# Minibinder variants against an Mn-dependent transcriptional regulator

The target was an Mn-dependent transcriptional regulator from unclassified Candidatus Bathyarchaeota.

Target sequence: MSSETVENYLETIYLISKRKGYARVSDISTALKVKAPTVTEMVQKLADRGLVRYERYKRDIRLTSKGEEKAKRVIERHRILKAFLQVLGVSEEVAEEDACRIEHYIHPETLERLSKFIEFVQKAPKSPKWLEHFRYFCEKGEHPPCEK

Starting binder sequence: MTPREQLAAMIDEILELIAHYEKMVGEGRPPQLLAKFLLKLYIHVLDLYEEAKADPSVSPEYLRLVETVLDAIEDGKFDPRTGLRIMREVRAM

Predicted complex (target, then binder):
């Protein structure tokens, strides 16, 4: 069972539960494009790992505190990656897509530094000169002329 | 920004994402990537819904239209052309 697969299930359950109060196998099956028997098997494995609560006769699927923490971390990783790409000048929609591709495979060290970098940029007054120079470089292939 | 200007900005982001999703579908992107992107789109629409619910100036019709998009994604019936039309209508309210 891959880390990406576990994370996709937890994120899906979290989002459905946030709106509906719980998730059902059919909800997850639809969202992930996975057949219901496979979803049931996976949900049981997640329950065995303490990440979800699943009572088959009630048919409600909910995250445990541990499962919710993991789901929130996936969501936060996506936000950080998207924000970083946007600082580099990537359009929102491309950054959204590329963050989807990256979010499950990034090492914690890299993510931590990206998080600090985003915080650093966000706490800077207005548009920092180094970022303006970087964007100039992206267009011209050289640093901006010195202004006096 | 006013609360209504914030809602409008959120809708503008959603419109861009729906248009991109339509492009991804037309380009034949892998089904798993399409599903992940659609889940992220759902987050954006849900955030809009929650923000709009808290705004007393927002009509029940506004909320029902946003709910229609959420329901379509949840039910596996999301059509990006329909999503764009609905969200443009919401934008105009």
């Amino acid at each position: 069972m891959s880390s990406e697969t576990v994370e996709n299930y937890l994120e899906t359950i979290y989002l459905i539960s946030k709106r509906k109060g719980y998730a059902r196998v059919s909800d997850i099956s639809t969202a992930l494009k996975v057949k219901a028997p496979t979803v049931t098997e996976m949900v049981q494995k997640l329950a065995d790992r303490g990440l979800v609560r699943y009572e088959r006769y009630k048919r409600d699927i909910r995250l445990t505190s541990k499962g919710e923490e993991k789901a929130k971390r996936v969501i936060e990783r996506h936000r950080i990656l998207k924000a970083f790409l946007q600082v580099l000048g990537v359009s929102e929609e491309v950054a959204e897509e590329d963050a989807c591709r990256i979010e499950h495979y990034i090492h914690p060290e890299t993510l931590e530094r990206l998080s600090k970098f985003i915080e650093f940029v966000q706490k800077a007054p207005k548009s920092p000169k180094w970022l303006e120079h970087f964007r100039y470089f992206c267009e011209k292939g050289e640093h901006p002329p010195c202004e006096k | 920004m006013t609360p209504r200007e914030q809602l409008a900005a959120m809708i503008d982001e959603i419109l861009e994402l729906i248009a991109h999703y339509e492009k991804m579908v037309g380009e034949g992107r892998p089904p798993q990537l399409l599903a992940k992107f659609l889940l992220k789109l759902y987050i954006h629409v849900l955030d809009l819904y929650e923000e709009a619910k808290a705004d007393p100036s927002v009509s029940p019709e506004y909320l029902r239209l946003v709910e229609t998009v959420l329901d379509a994604i949840e039910d596996g019936k999301f059509d990006p052309r329909t999503g764009l039309r609905i969200m443009r209508e919401v934008r105009a309210m």

All structures and effects described here were computed from a structural model, so they are plausible predictions that no measurement has confirmed.

## The binder's second helix and its neighbors

The first variant carried K40->R in the binder's second helix, where lysine formed salt bridges with target E11 and E103 and lay against H78, E96 and C100. The mutation was computed to be favorable, and this variant became the working design. Arginine kept both bridges but left C100, while binder L39 gained contact with target T12 and binder K36 lost a bridge to target E4. These mixed changes did not clearly explain the gain.

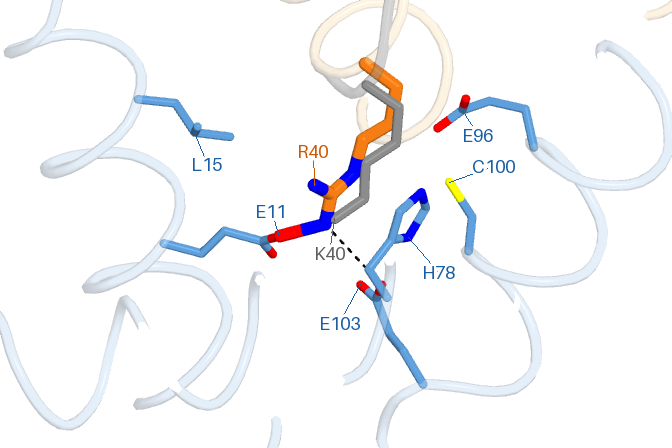
K40->R near target E11, H78, E96 and E103, with the old side chain in gray, the new one in orange and target residues in blue. Each close-up shows one of several predicted models, with close polar atoms joined by dashes; the text counts only contacts that most of the models share.

K36->L replaced a lysine that touched target C100, hydrogen-bonded to its backbone and to H104, and paired with E103. The predicted effect was negative, and K36 stayed. Leucine retained only the packing against C100, so the cost probably came from losing the lysine's charged, hydrogen-bonding tip.

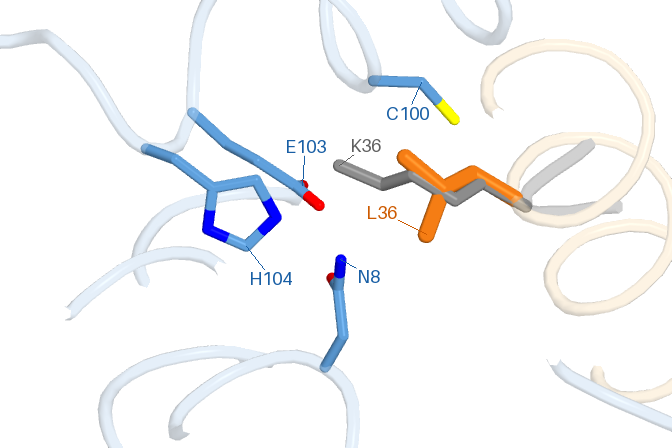
K36->L beside target N8, C100, E103 and H104.

In the third helix, L70->A shortened a side chain that rested on target R19. This was computed to be unfavorable and was dropped. Alanine scarcely reached R19, and binder L46 lost its contact there too, suggesting that the two leucines together supported the arginine's long hydrocarbon stem.

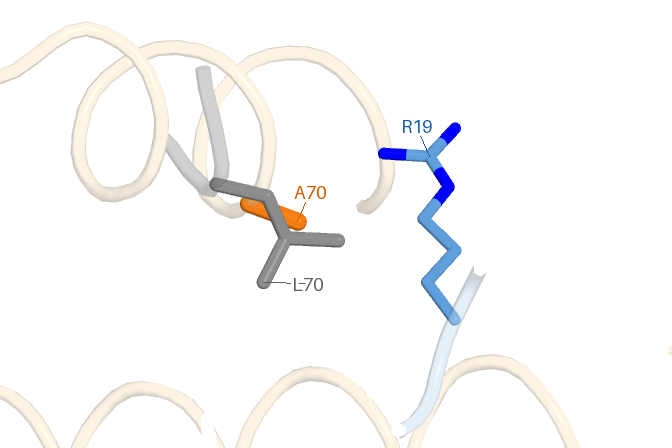
L70->A next to target R19.

L33->R and K36->Y were made together in the second helix. Binder L33 had lain against target E97 and R101, while binder K36 engaged target C100, E103 and H104. The predicted effect was strongly negative, and neither was kept. The binder could not be placed reliably, leaving no new contacts to interpret. Repulsion from target R101 and loss of the lysine's bonds were both possible causes.

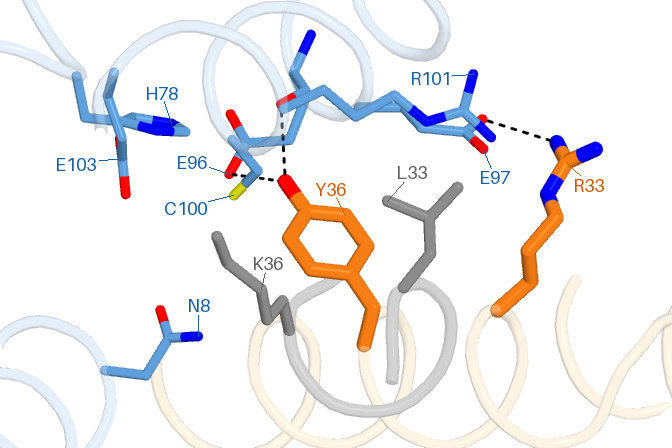
L33->R and K36->Y, shown with target E97, C100, R101 and E103.

Another variant combined R29->Q, in the loop before the second helix, with H44->T. Binder R29 had formed a salt bridge with target E97, close to the like-charged R101, and binder H44 had hydrogen-bonded to target K82 and E96. The pair was computed to be unfavorable and was set aside. Glutamine hydrogen-bonded to E97 and R101, but threonine found no lasting partner and binder L33 slipped off target E97. Either mutation could have caused the decline.

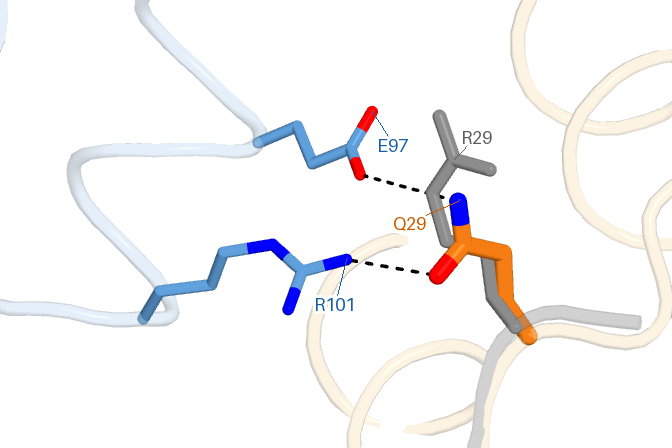
R29->Q with target E97 and R101.

Q32->W put a large ring at a second-helix position that had no consistent contact with the target. The predicted effect was neutral, so the working design kept Q32. Tryptophan leaned on target R101, and binder K36 gained a hydrogen bond to target N8, but these additions apparently counted for little.

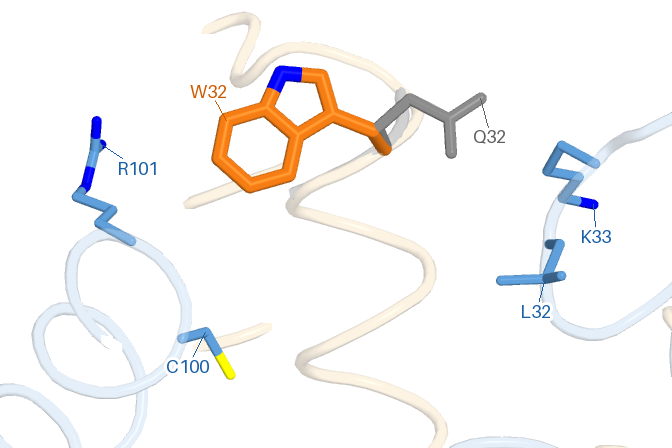
Binder mutation Q32->W near target L32, K33, C100 and R101.

## Charged patches around target E92, E97 and K18

E13->S, in the first helix, replaced a glutamate that sat close to the similarly negative E92 of the target. It was computed to be strongly favorable and entered the working design. Serine hydrogen-bonded to E92, and binder L46 picked up contact with target K18. The likely benefit was the exchange of a repulsive charge for a small, neutral hydrogen-bond donor.

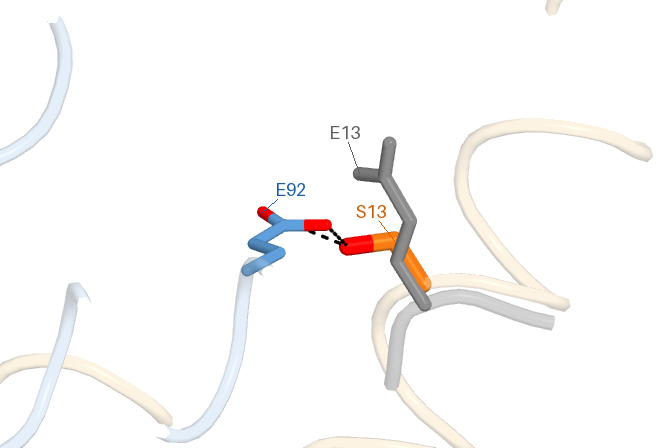
E13->S facing target E92.

L46->D introduced an acid where a second-helix leucine had nestled against target K18 and R19. The predicted effect was negative, and leucine remained. Aspartate made a salt bridge with K18 but gave up the packing against both residues. An exposed ion pair competes with water, and this one probably did not repay the lost nonpolar contact.

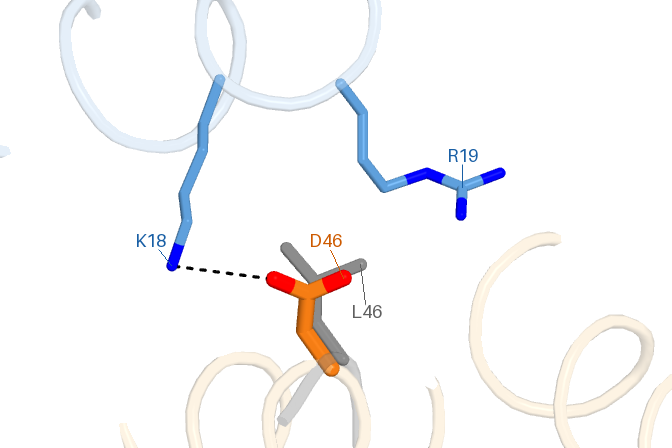
L46->D alongside target K18 and R19.

R29->Y and K36->M replaced two positive side chains, the first paired with target E97 and the second bonded to target C100, E103 and H104. Together they were computed to be unfavorable, leaving the working design unchanged. Tyrosine touched and hydrogen-bonded to E97, methionine moved to target N8 and E11, and binder L33 lost contact with target E97. Removing salt bridges to this acidic surface plausibly hurt, though each mutation's share was unknown.

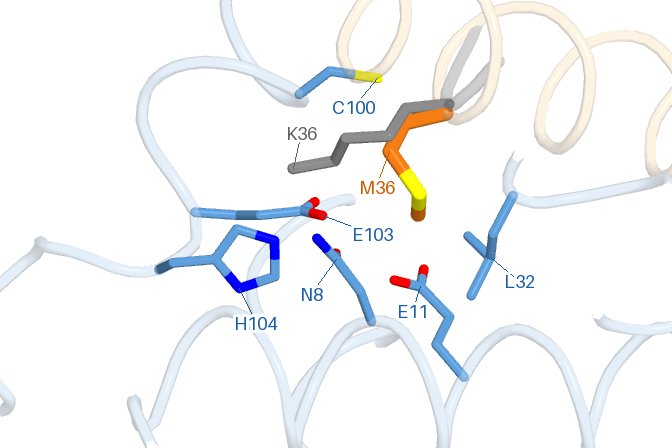
K36->M among target N8, E11, C100, E103 and H104.

I43->G removed a second-helix side chain that had pressed against target L15 and K18. Its predicted effect was positive, and it was carried forward. Glycine only grazed L15, but binder Y42 gained packing against target L15 and I16, and binder D47 formed a salt bridge with target K18. Meanwhile, binder K36 lost its bond to the target's C100 backbone, and binder R40 left target E96. Glycine usually destabilizes a helix, but here the freed space may have let its neighbors settle closer to the target.

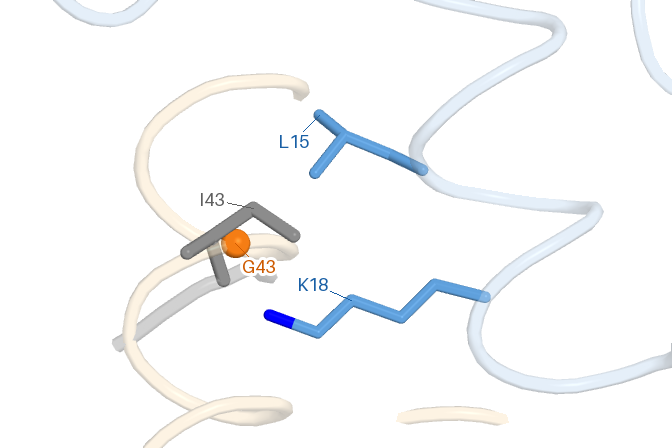
I43->G opposite target L15 and K18.

L46->E placed a longer acid than aspartate at the leucine that contacted target K18 and R19. The variant was computed to be unfavorable and was not retained. Glutamate still lay against both and hydrogen-bonded to the R19 backbone. Binder E67 gained a bridge to that arginine, while binder E74 stopped packing against it. The contacts gave no clear explanation, although the results for both acids suggested that negative charge suited position 46 poorly.

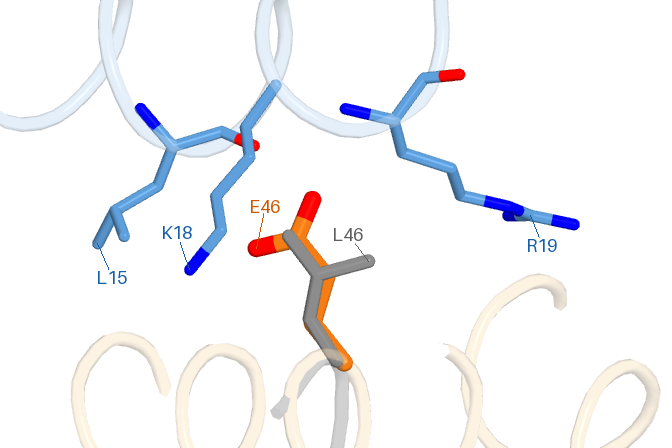
L46->E with target L15, K18 and R19.

## The surfaces around target H78 and R19

R40->I was paired with E74->L in the third helix. By then binder R40 bridged to target E11 and both touched and hydrogen-bonded to H78, while binder E74 lay against target R19 in a salt bridge. The predicted effect was negative, and both mutations were discarded. Isoleucine contacted target H78 and E96, while leucine merely brushed target I16, R19, K20 and T30. Binder F37 gained contact with target C100, and binder Y42 lost target I16. The missing salt bridges may have mattered, but neither mutation was tested alone.

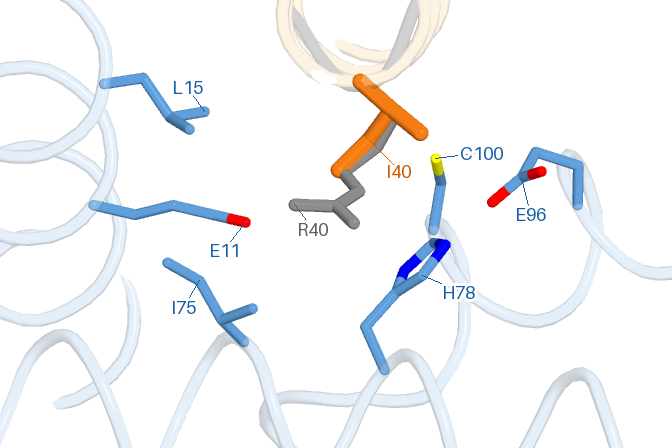
R40->I near target E11, H78, E96 and C100.

H44->Y enlarged a ring that was hydrogen-bonded to target E96. It was computed to make little difference, and histidine stayed. Tyrosine bonded to target K82 and E96 and also rested on E96, suggesting that either polar ring could serve here.

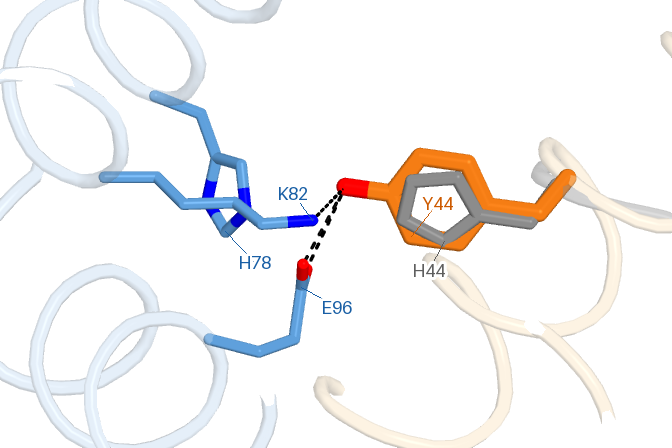
H44->Y beside target H78, K82 and E96.

R40->N put a short amide in place of the arginine that engaged target E11 and H78. The predicted effect was neutral, and the working design retained R40. Asparagine kept only the packing against H78. Binder L33 and F37 both reached target C100, while binder K36 settled against target E103 but lost its hydrogen bonds to N8 and H104. The bridge to E11 therefore seemed dispensable, perhaps because neighboring contacts compensated.

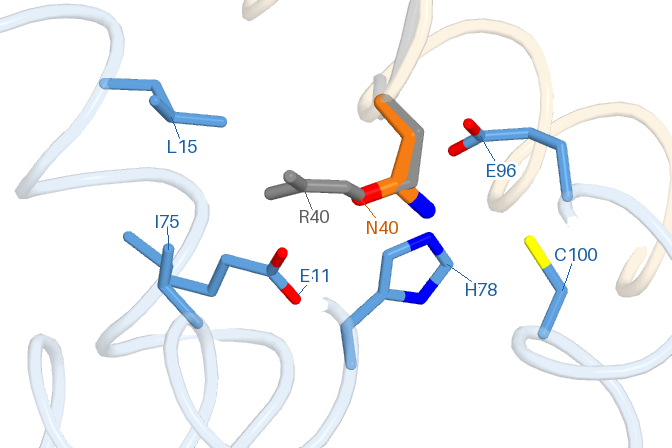
R40->N shown with target E11, H78, E96 and C100.

In the third helix, D71->E lengthened an acid that formed a salt bridge with target R19. No appreciable change was computed, and the mutation was not adopted. Glutamate hardly contacted R19, but binder E67 took up a bridge to it, which may have offset the loss.

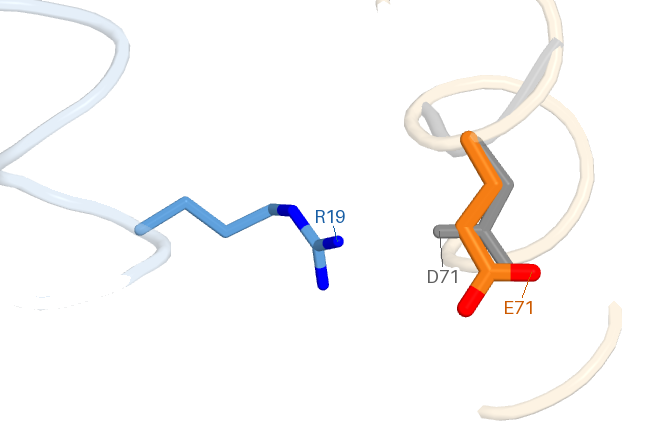
D71->E next to target R19.

H44->K and L46->W altered both the histidine bonded to target E96 and the leucine lying on target K18 and R19. This combination was computed to be unfavorable and went no further. Lysine paired with target E92 but came near the positive K82. Tryptophan preserved the leucine's contacts and binder E67 bridged to target R19, yet binder Y42 lost target L15 and I16. Charge repulsion, crowding by the large ring, or both could have been responsible.

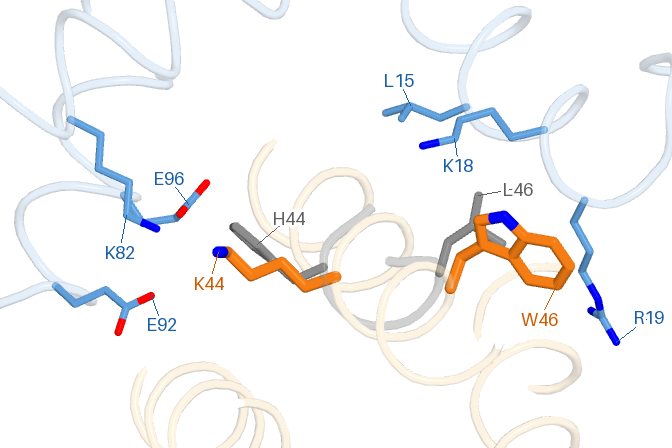
H44->K and L46->W with target K18, R19, K82, E92 and E96.

## The target helix from E92 to E103

E16->R in the first helix accompanied R40->K, a return to the starting residue. Binder E16 had faced the like charges of target E92 and E93, and binder R40 had engaged target E11 and H78. The predicted effect was positive, and both joined the working design. The new arginine formed a salt bridge with E92. Lysine bridged to target E11 and E103 and lay against H78 and C100, the last of which binder F37 now touched too. Turning repulsion into attraction at position 16 plausibly helped, but its contribution could not be separated from that of K40.

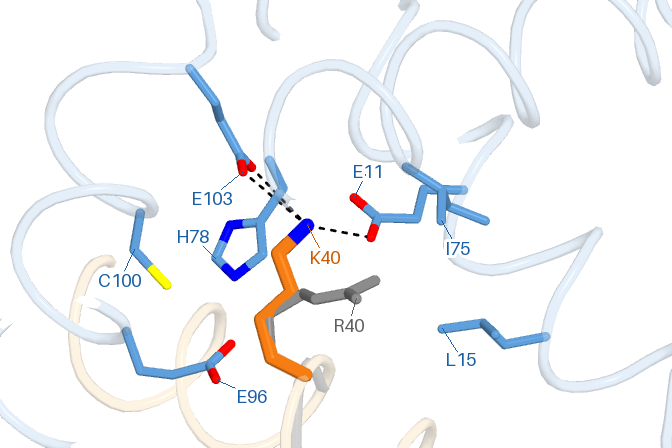
R40->K among target E11, H78, C100 and E103.

L33->F and D47->L changed the leucine resting on target E97 and R101 and the aspartate paired with target K18. The variant was computed to be about equal to the working design and was not taken up. Phenylalanine added contact with target C100, while the new leucine had no stable partner. Binder H44 gained packing against target E96, and binder E74 bridged to target K20, but binder R29 and F37 lost packing against target E97 and C100, respectively. Gains and losses may have canceled out.

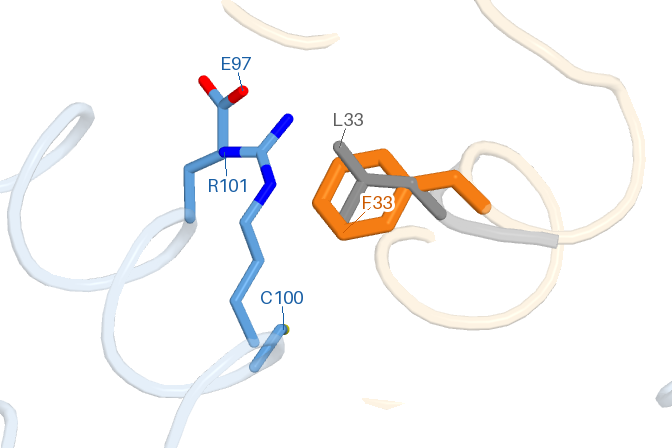
L33->F against target E97, C100 and R101.

## The whole interface

The best design overall differed from the start by E13->S, E16->R and I43->G, with lysine again at position 40. The combined predicted effect was strongly positive, and the interface was modelled with confidence.

Final binder sequence: MTPREQLAAMIDSILRLIAHYEKMVGEGRPPQLLAKFLLKLYGHVLDLYEEAKADPSVSPEYLRLVETVLDAIEDGKFDPRTGLRIMREVRAM

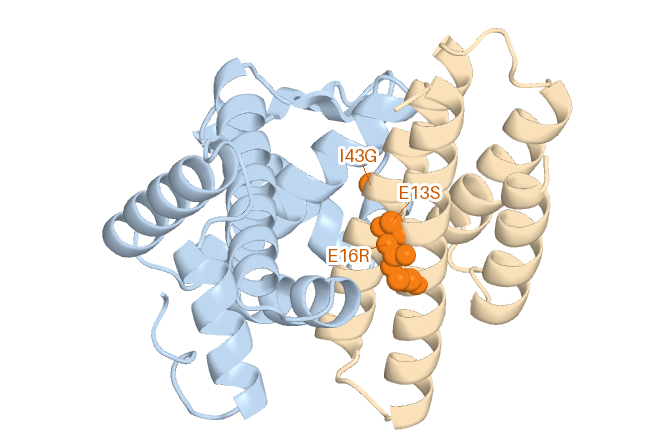
The final complex, with the target in pale blue, the binder in pale orange and side chains that differ from the start as orange spheres.

Opposite the target's acidic E92 and E93, the predictions favored neutral or positive binder residues: most clearly a small hydrogen-bond donor at position 13, and also arginine at 16, tested alongside K40. Along the same target helix, binder L17, M24, L33 and F37 supplied nonpolar packing, while binder H20 and R29 made polar contacts with target E97. Lysine was preferred at binder position 36, within reach of target N8, E103 and H104. Binder position 40 accepted lysine, arginine or asparagine, and position 44 accepted histidine or tyrosine as a partner for target E96.

Along the target helix bearing L15, K18 and R19, the predictions favored glycine over isoleucine at binder position 43, with binder L39 and Y42 covering target L15. They also favored leucines at binder positions 46 and 70 against the target's basic side chains, with binder D47, D71 and E74 supplying the opposite charges.

The predictions argued against an acid at binder position 13 or 46, removing the charge at 36, and trimming 70 to alanine. Added bulk at 32 or 44 brought more contact but no computed advantage.